Engineer: A glutamine on one of the target's helices is ringed by binder side chains. The target is a thiamine pyrophosphate enzyme TPP-binding domain-containing protein from Actinomycetes, and the binder is a 65-residue miniprotein.

Target: MRYEDAFRALLDAHADAAVVATCGHISRDLFGFDDRGGNLYLVGSMGMAGPVALGVSIQLPSTTVIAIDGDGSAAMNLSGAASVAGSGNRILHVVLDNGQHGSTGGQRVSPSGDLAAVARGLGYRTVLDITTEDGLAGIAGIARFPAFARIRVAPRSGPIGPRVSLAPRELRDRFAAHLRSDGHEMRGEGR

Starting binder: QIITVPAVFGIFLIGEDSENTKAALKELEKVSPELAEEAIEKFQDGDIEEALKVLAKLQEIEENQ

Here is the predicted structure of the unmutated complex.
Amino acid sequence: MRYEDAFRALLDAHADAAVVATCGHISRDLFGFDDRGGNLYLVGSMGMAGPVALGVSIQLPSTTVIAIDGDGSAAMNLSGAASVAGSGNRILHVVLDNGQHGSTGGQRVSPSGDLAAVARGLGYRTVLDITTEDGLAGIAGIARFPAFARIRVAPRSGPIGPRVSLAPRELRDRFAAHLRSDGHEMRGEGR
Amino acid sequence: QIITVPAVFGIFLIGEDSENTKAALKELEKVSPELAEEAIEKFQDGDIEEALKVLAKLQEIEENQ
């Protein structure tokens, strides 16, 4: 599976969701793939996608919040994952696992299978381990939150996405405005 | 509600005047009033990267207490 296949499946299944993407390559790839008002691209700090999504979900308990990590950034903050798992909040925590351990600039990480087992042990209500394109259909069927999805992706064959060109204040203000305008804009955006 | 130090950034994104925002600020001030003020200032300036760095520092202090 490509990164695009995973992004498409997530955004099609949860068109109204708020998305919090981990810093670096994941944020740049999502920005280049389908930049939307509901996307927040983190900068600088790794392992923060889950906790930031938790804070958003506390303010907006009926909104689905997607946190997107790579396998390296997820491993850097397992205590953050534990907080998400224990929250009972409407969070889908996604790990895009390319199997190269280099997604964080050379830090070695546990095999992705270990992360799914860890997520189950932490208490996520739904744990998906998606290794094929057919398995992506399970994302739309998630009924119990918080949920965790490990998605196996192929290493990137081309360049990483463009640098996020929006100013940090613009990203913050756009994201907040998007979440406050629930309903219409989120549904109409996918055409 | 589980309010962790890193989650405070997500809480602040949604609104400065909510009861959750006020509770989050109080939790930061218990750890360090000075760093709590810095985190708010960085967030208000729109400096997302620096706000997250200050919150990470607050978390480290909290875990060492």

Analyst: That glutamine is target Q59, which hydrogen-bonds with binder S18, N20 and T21. Nearby, the binder's first helix lies across a largely nonpolar surface. All structures and binding effects here are computed, not measured in a laboratory.

Engineer: The first step combines L13E, F43L and Q59N, all in the binder. Is that stronger or weaker than the parent sequence?

Analyst: Much weaker, as predicted, with no reliable pose. In the parent, L13 rests against target R172 and F175, F43 also meets R172, and the binder's own Q59 makes no lasting contact. Burying a charge at position 13 could be costly, but the substitutions can't be judged separately.

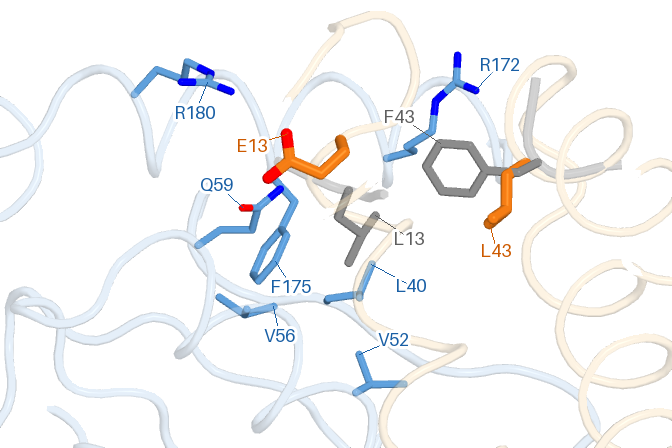
L13E and F43L overlaid on the parent's pose near target R172 and F175, with old side chains gray, new ones orange and target residues blue. The close-ups each come from a single predicted structure, whose polar contacts are dashed; only those that persist from model to model count as bonds in the text.

Engineer: Is I48F better, worse or the same?

Analyst: About the same in the prediction, so the parent stays. In the fourth helix, I48 touches target P168, and the ring extends that to R169 and R172. Binder E16 gains a salt bridge to R172, but F43 loses its backbone hydrogen bond there and E49 leaves target G44. These changes may cancel.

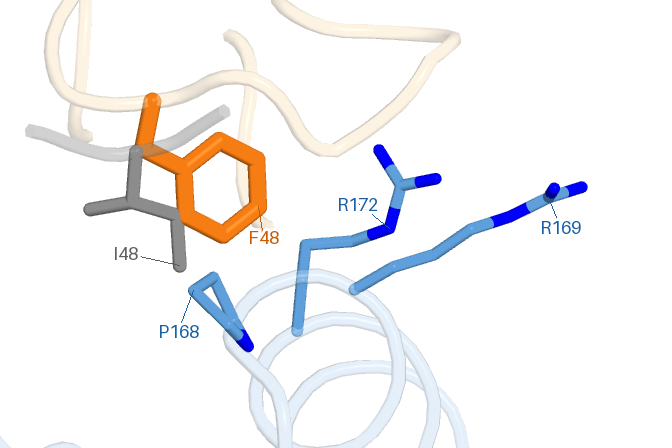
I48F beside target P168, R169 and R172.

Engineer: Would P6V, I11L and S18P together hurt the binder's grip?

Analyst: Yes, the modelled grip is far weaker. Position 6 trades target M48 for L54 while keeping P51. Leucine at 11 still touches target Q59 but loses G55, I58 and the backbone hydrogen bond. Proline at 18 lacks serine's hydroxyl, and both it and binder N20 stop bonding to Q59. That erosion may explain the drop, though no single substitution can be blamed.

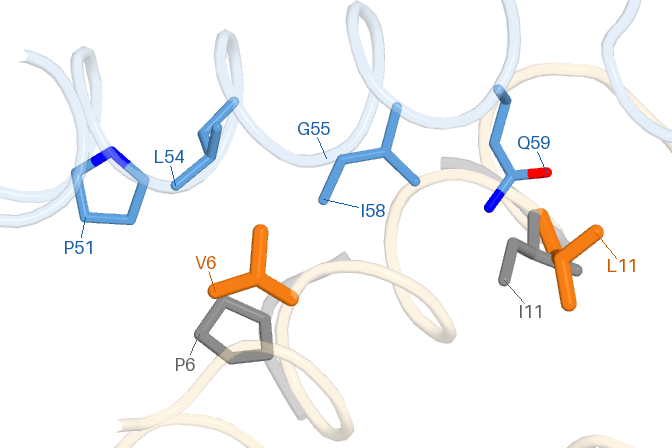
P6V and I11L, with the old binder overlaid on the new pose, near target P51, L54, G55, I58 and Q59.

Engineer: How would I14N change engagement with the target?

Analyst: It is predicted to weaken it greatly, and no dependable pose emerges. I14, in the first helix, nestles among target V56, Q59, L60 and L179. A polar amide probably sheds water there without finding enough hydrogen-bond partners in return.

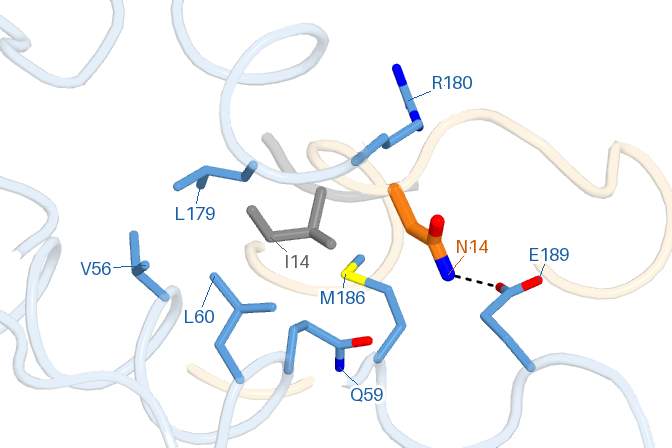
I14N among target V56, Q59, L60, L179 and R180.

Engineer: How's binding affected by L13F?

Analyst: Negatively, in the model. Leucine sits against target R172 and F175, whereas phenylalanine keeps R172 but exchanges F175 for L40. Binder E16 reaches target R180 and E49 leaves G44. The larger ring seemingly can't settle where leucine does.

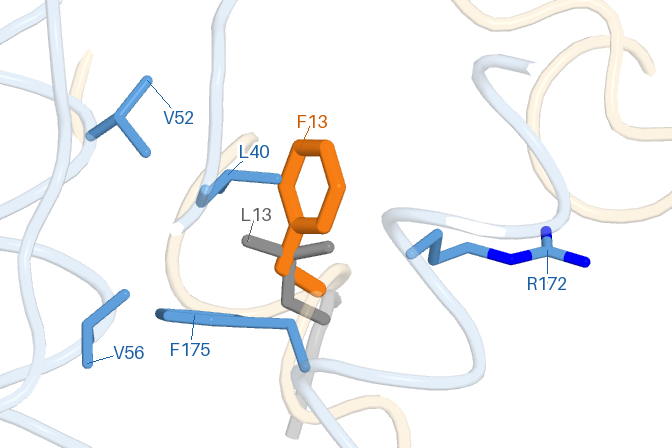
L13F near target L40, R172 and F175.

Engineer: Is it a worse binder after Q44Y?

Analyst: No, predicted binding is about the same. Q44, in the third helix, has a backbone hydrogen bond to target R172, which the tyrosine only grazes. Neither side chain appears to contribute much.

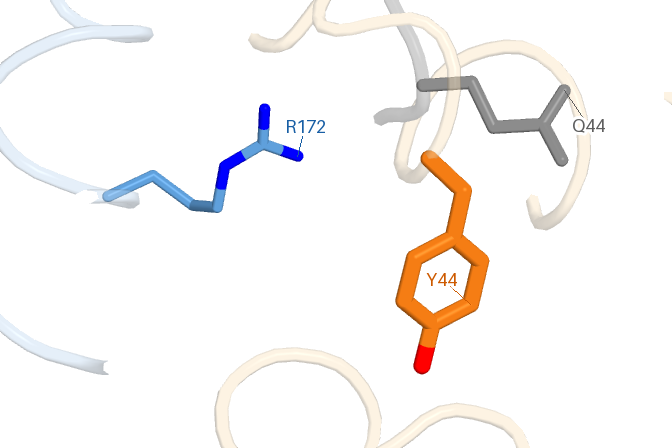
Q44Y beside target R172.

Engineer: Does D45E make a stronger binder or a weaker one?

Analyst: Neither, by the prediction, so we still have the starting sequence. Both residues hydrogen-bond to target R169 through their backbone, which a longer acidic side chain need not disturb.

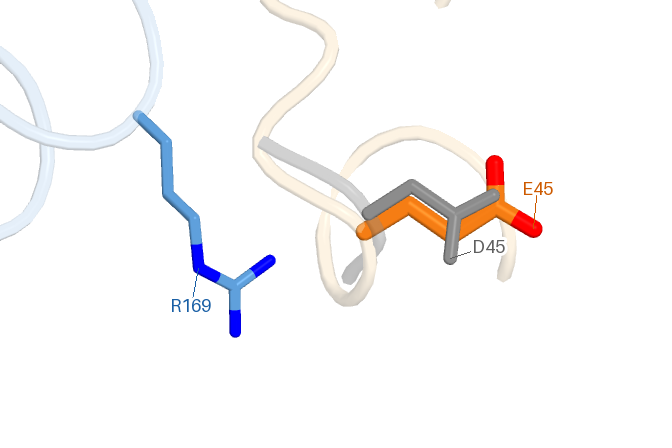
D45E beside target R169.

Engineer: Is A7T better, worse or the same?

Analyst: Far worse in the computation, with no trustworthy pose. A7 presses against target L54 from the first helix. Threonine branches close to the backbone, so it may crowd that spot or strain the helix.

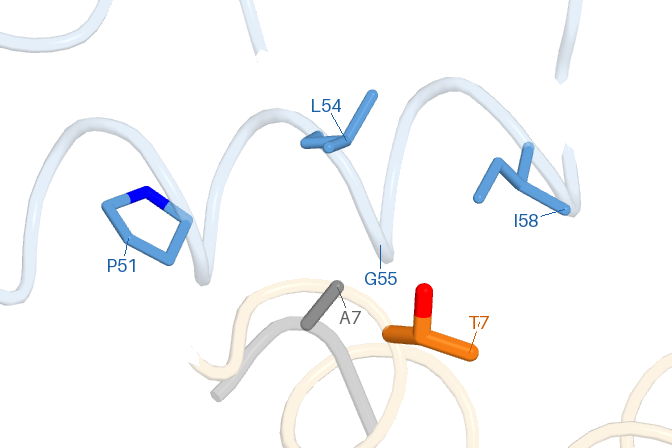
A7T overlaid on the parent's pose near target P51, L54, G55 and I58.

Engineer: Would I14V hurt the grip?

Analyst: No, it is predicted to improve it, and this becomes the parent sequence. Valine keeps target V56, Q59 and L60 but gives up L179 and a backbone hydrogen bond to R180. Elsewhere, binder L52 gains target M48, while P6 loses P51 and I11 loses I58. The contacts don't readily explain the gain. Given the asparagine result, the pocket may want a nonpolar group and fit a smaller one more easily.

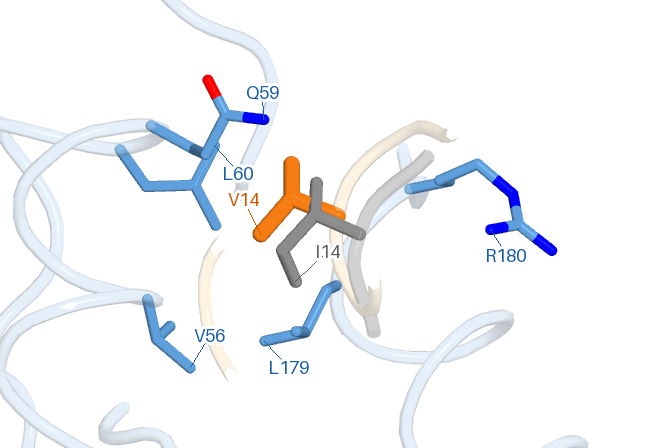
I14V among target V56, Q59, L60, L179 and R180.

Engineer: How would F43Y change engagement?

Analyst: It strengthens modelled engagement and is carried forward. Both third-helix rings lie against target R172, with the same backbone hydrogen bond, and binder L52 now loses target M48. Tyrosine may suit a charged arginine neighbor better, but no new contact accounts for the improvement.

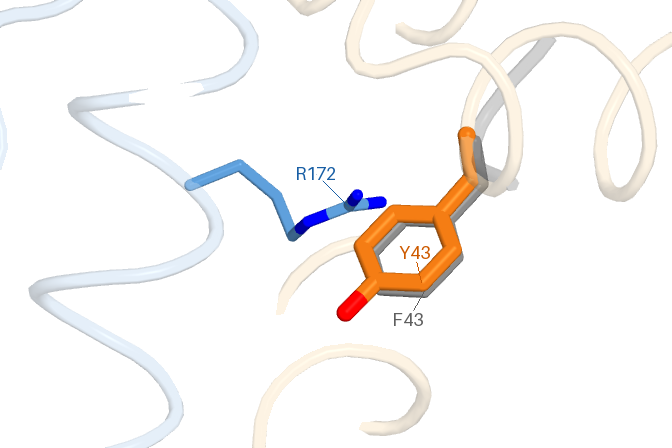
F43Y against target R172.

Engineer: How's binding affected by N20K?

Analyst: The predicted effect is negative. N20, in the second helix, hydrogen-bonds to target Q59. Lysine still touches Q59 but bonds to the backbone of I58 instead. The short amide is probably the better partner for that glutamine.

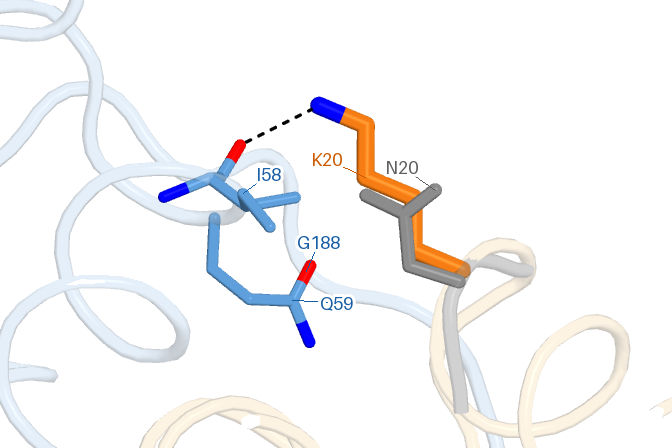
N20K near target I58 and Q59.

Engineer: Is it a worse binder after I48E?

Analyst: Yes, it is expected to bind worse. In this parent, I48 rests on target P168 and R172. Glutamate moves to L42 and V43, hydrogen-bonding to the V43 backbone. Binder E49 loses V43, and G46 loses its backbone bond to target R169. Since phenylalanine is tolerated, nonpolar contact with P168 seems to be what matters.

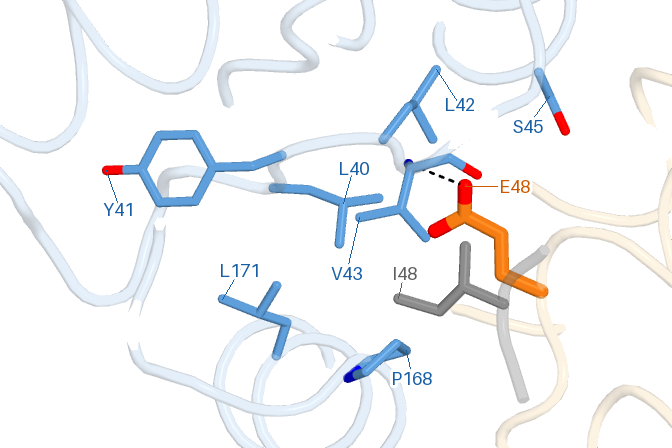
I48E near target L42, V43 and P168.

Engineer: Stronger or weaker with G46D?

Analyst: Far weaker, as modelled. G46, in the loop before the fourth helix, bonds backbone to backbone with target R169. Aspartate loses that bond, though it touches R169 and forms a salt bridge with R172. Binder I48 also gains R169, while E49 loses target G44. The turn may need a conformation that glycine adopts more easily, and the charge pair evidently doesn't compensate.

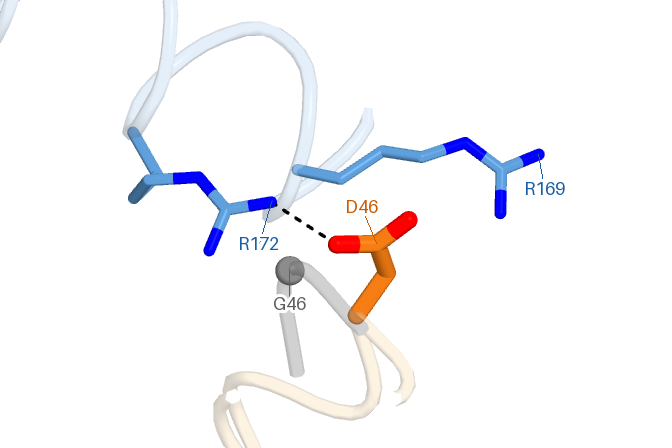
G46D beside target R169 and R172.

Engineer: Are T4D, A7S and G15D together better, worse or the same?

Analyst: Better in the prediction, and they all enter the parent sequence. Loop residue T4 only brushes target P51 and S83, whereas aspartate sits against them. Serine at 7 keeps L54 and adds P51, perhaps fitting where threonine doesn't because it is unbranched. D15 remains peripheral, skimming target Q59, R180 and now M186. The credit belongs to the combination.

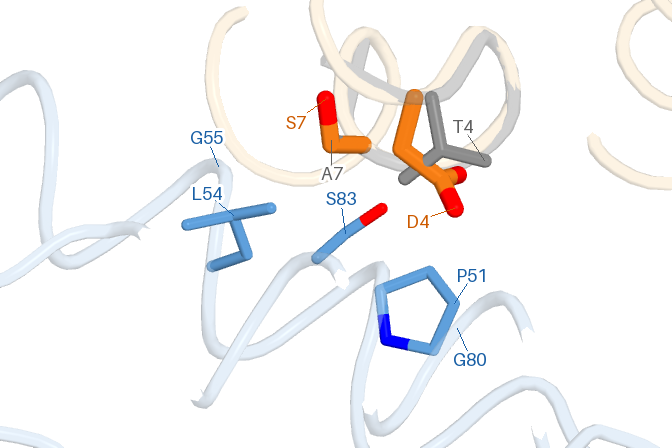
T4D and A7S near target P51, L54 and S83.

Engineer: Would E62R hurt the grip?

Analyst: No, the predicted grip improves, and the substitution is kept. Neither residue at this fourth-helix position makes lasting contact with the target, although binder F12 gains a backbone hydrogen bond to target R180. Any effect is presumably indirect, and the contacts don't show how it arises.

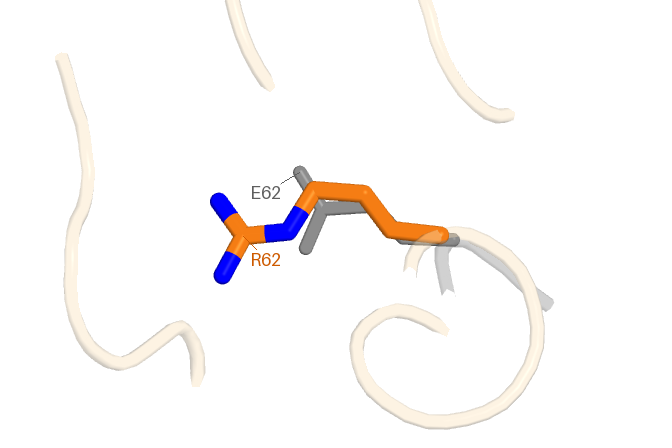
E62R, with no target residue close enough to be drawn.

Engineer: Which design comes out best overall?

Analyst: The one carrying T4D, A7S, I14V, G15D, F43Y and E62R. It is predicted to bind far better than the start, with a confidently modelled interface.

Final binder: QIIDVPSVFGIFLVDEDSENTKAALKELEKVSPELAEEAIEKYQDGDIEEALKVLAKLQEIRENQ

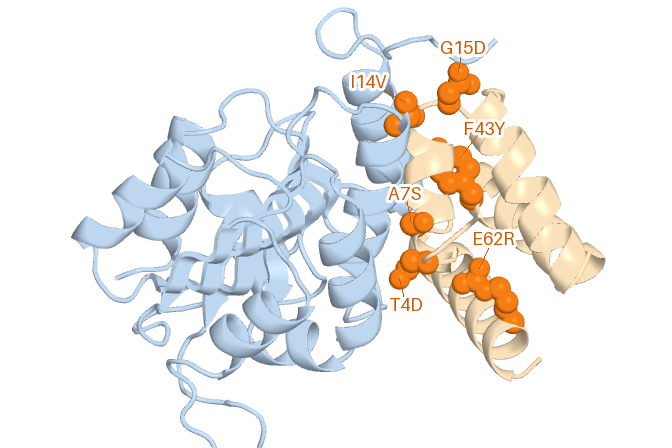
The final complex, with the target pale blue, the binder pale orange and side chains that differ from the start as orange spheres.

Engineer: So what does this target want from a binder?

Analyst: The predictions favor a closely fitted first helix, with a small unbranched residue at 7 against target L54, leucine at 13 against F175, and valine at 14 against V56 and L60. Binder I11 covers target G55, and the backbone of residues 12 to 14 bonds to target R180. Short polar side chains at binder 18, 20 and 21 engage target Q59.

At the other patch, they favor tyrosine at 43 against target R172, glycine at 46 beside R169, and a nonpolar residue at 48 on P168, while positions 44 and 45 tolerate the changes tried. They disfavor threonine at 7, phenylalanine at 13, asparagine at 14, lysine at 20, and acids at 46 or 48, even with target arginines close by.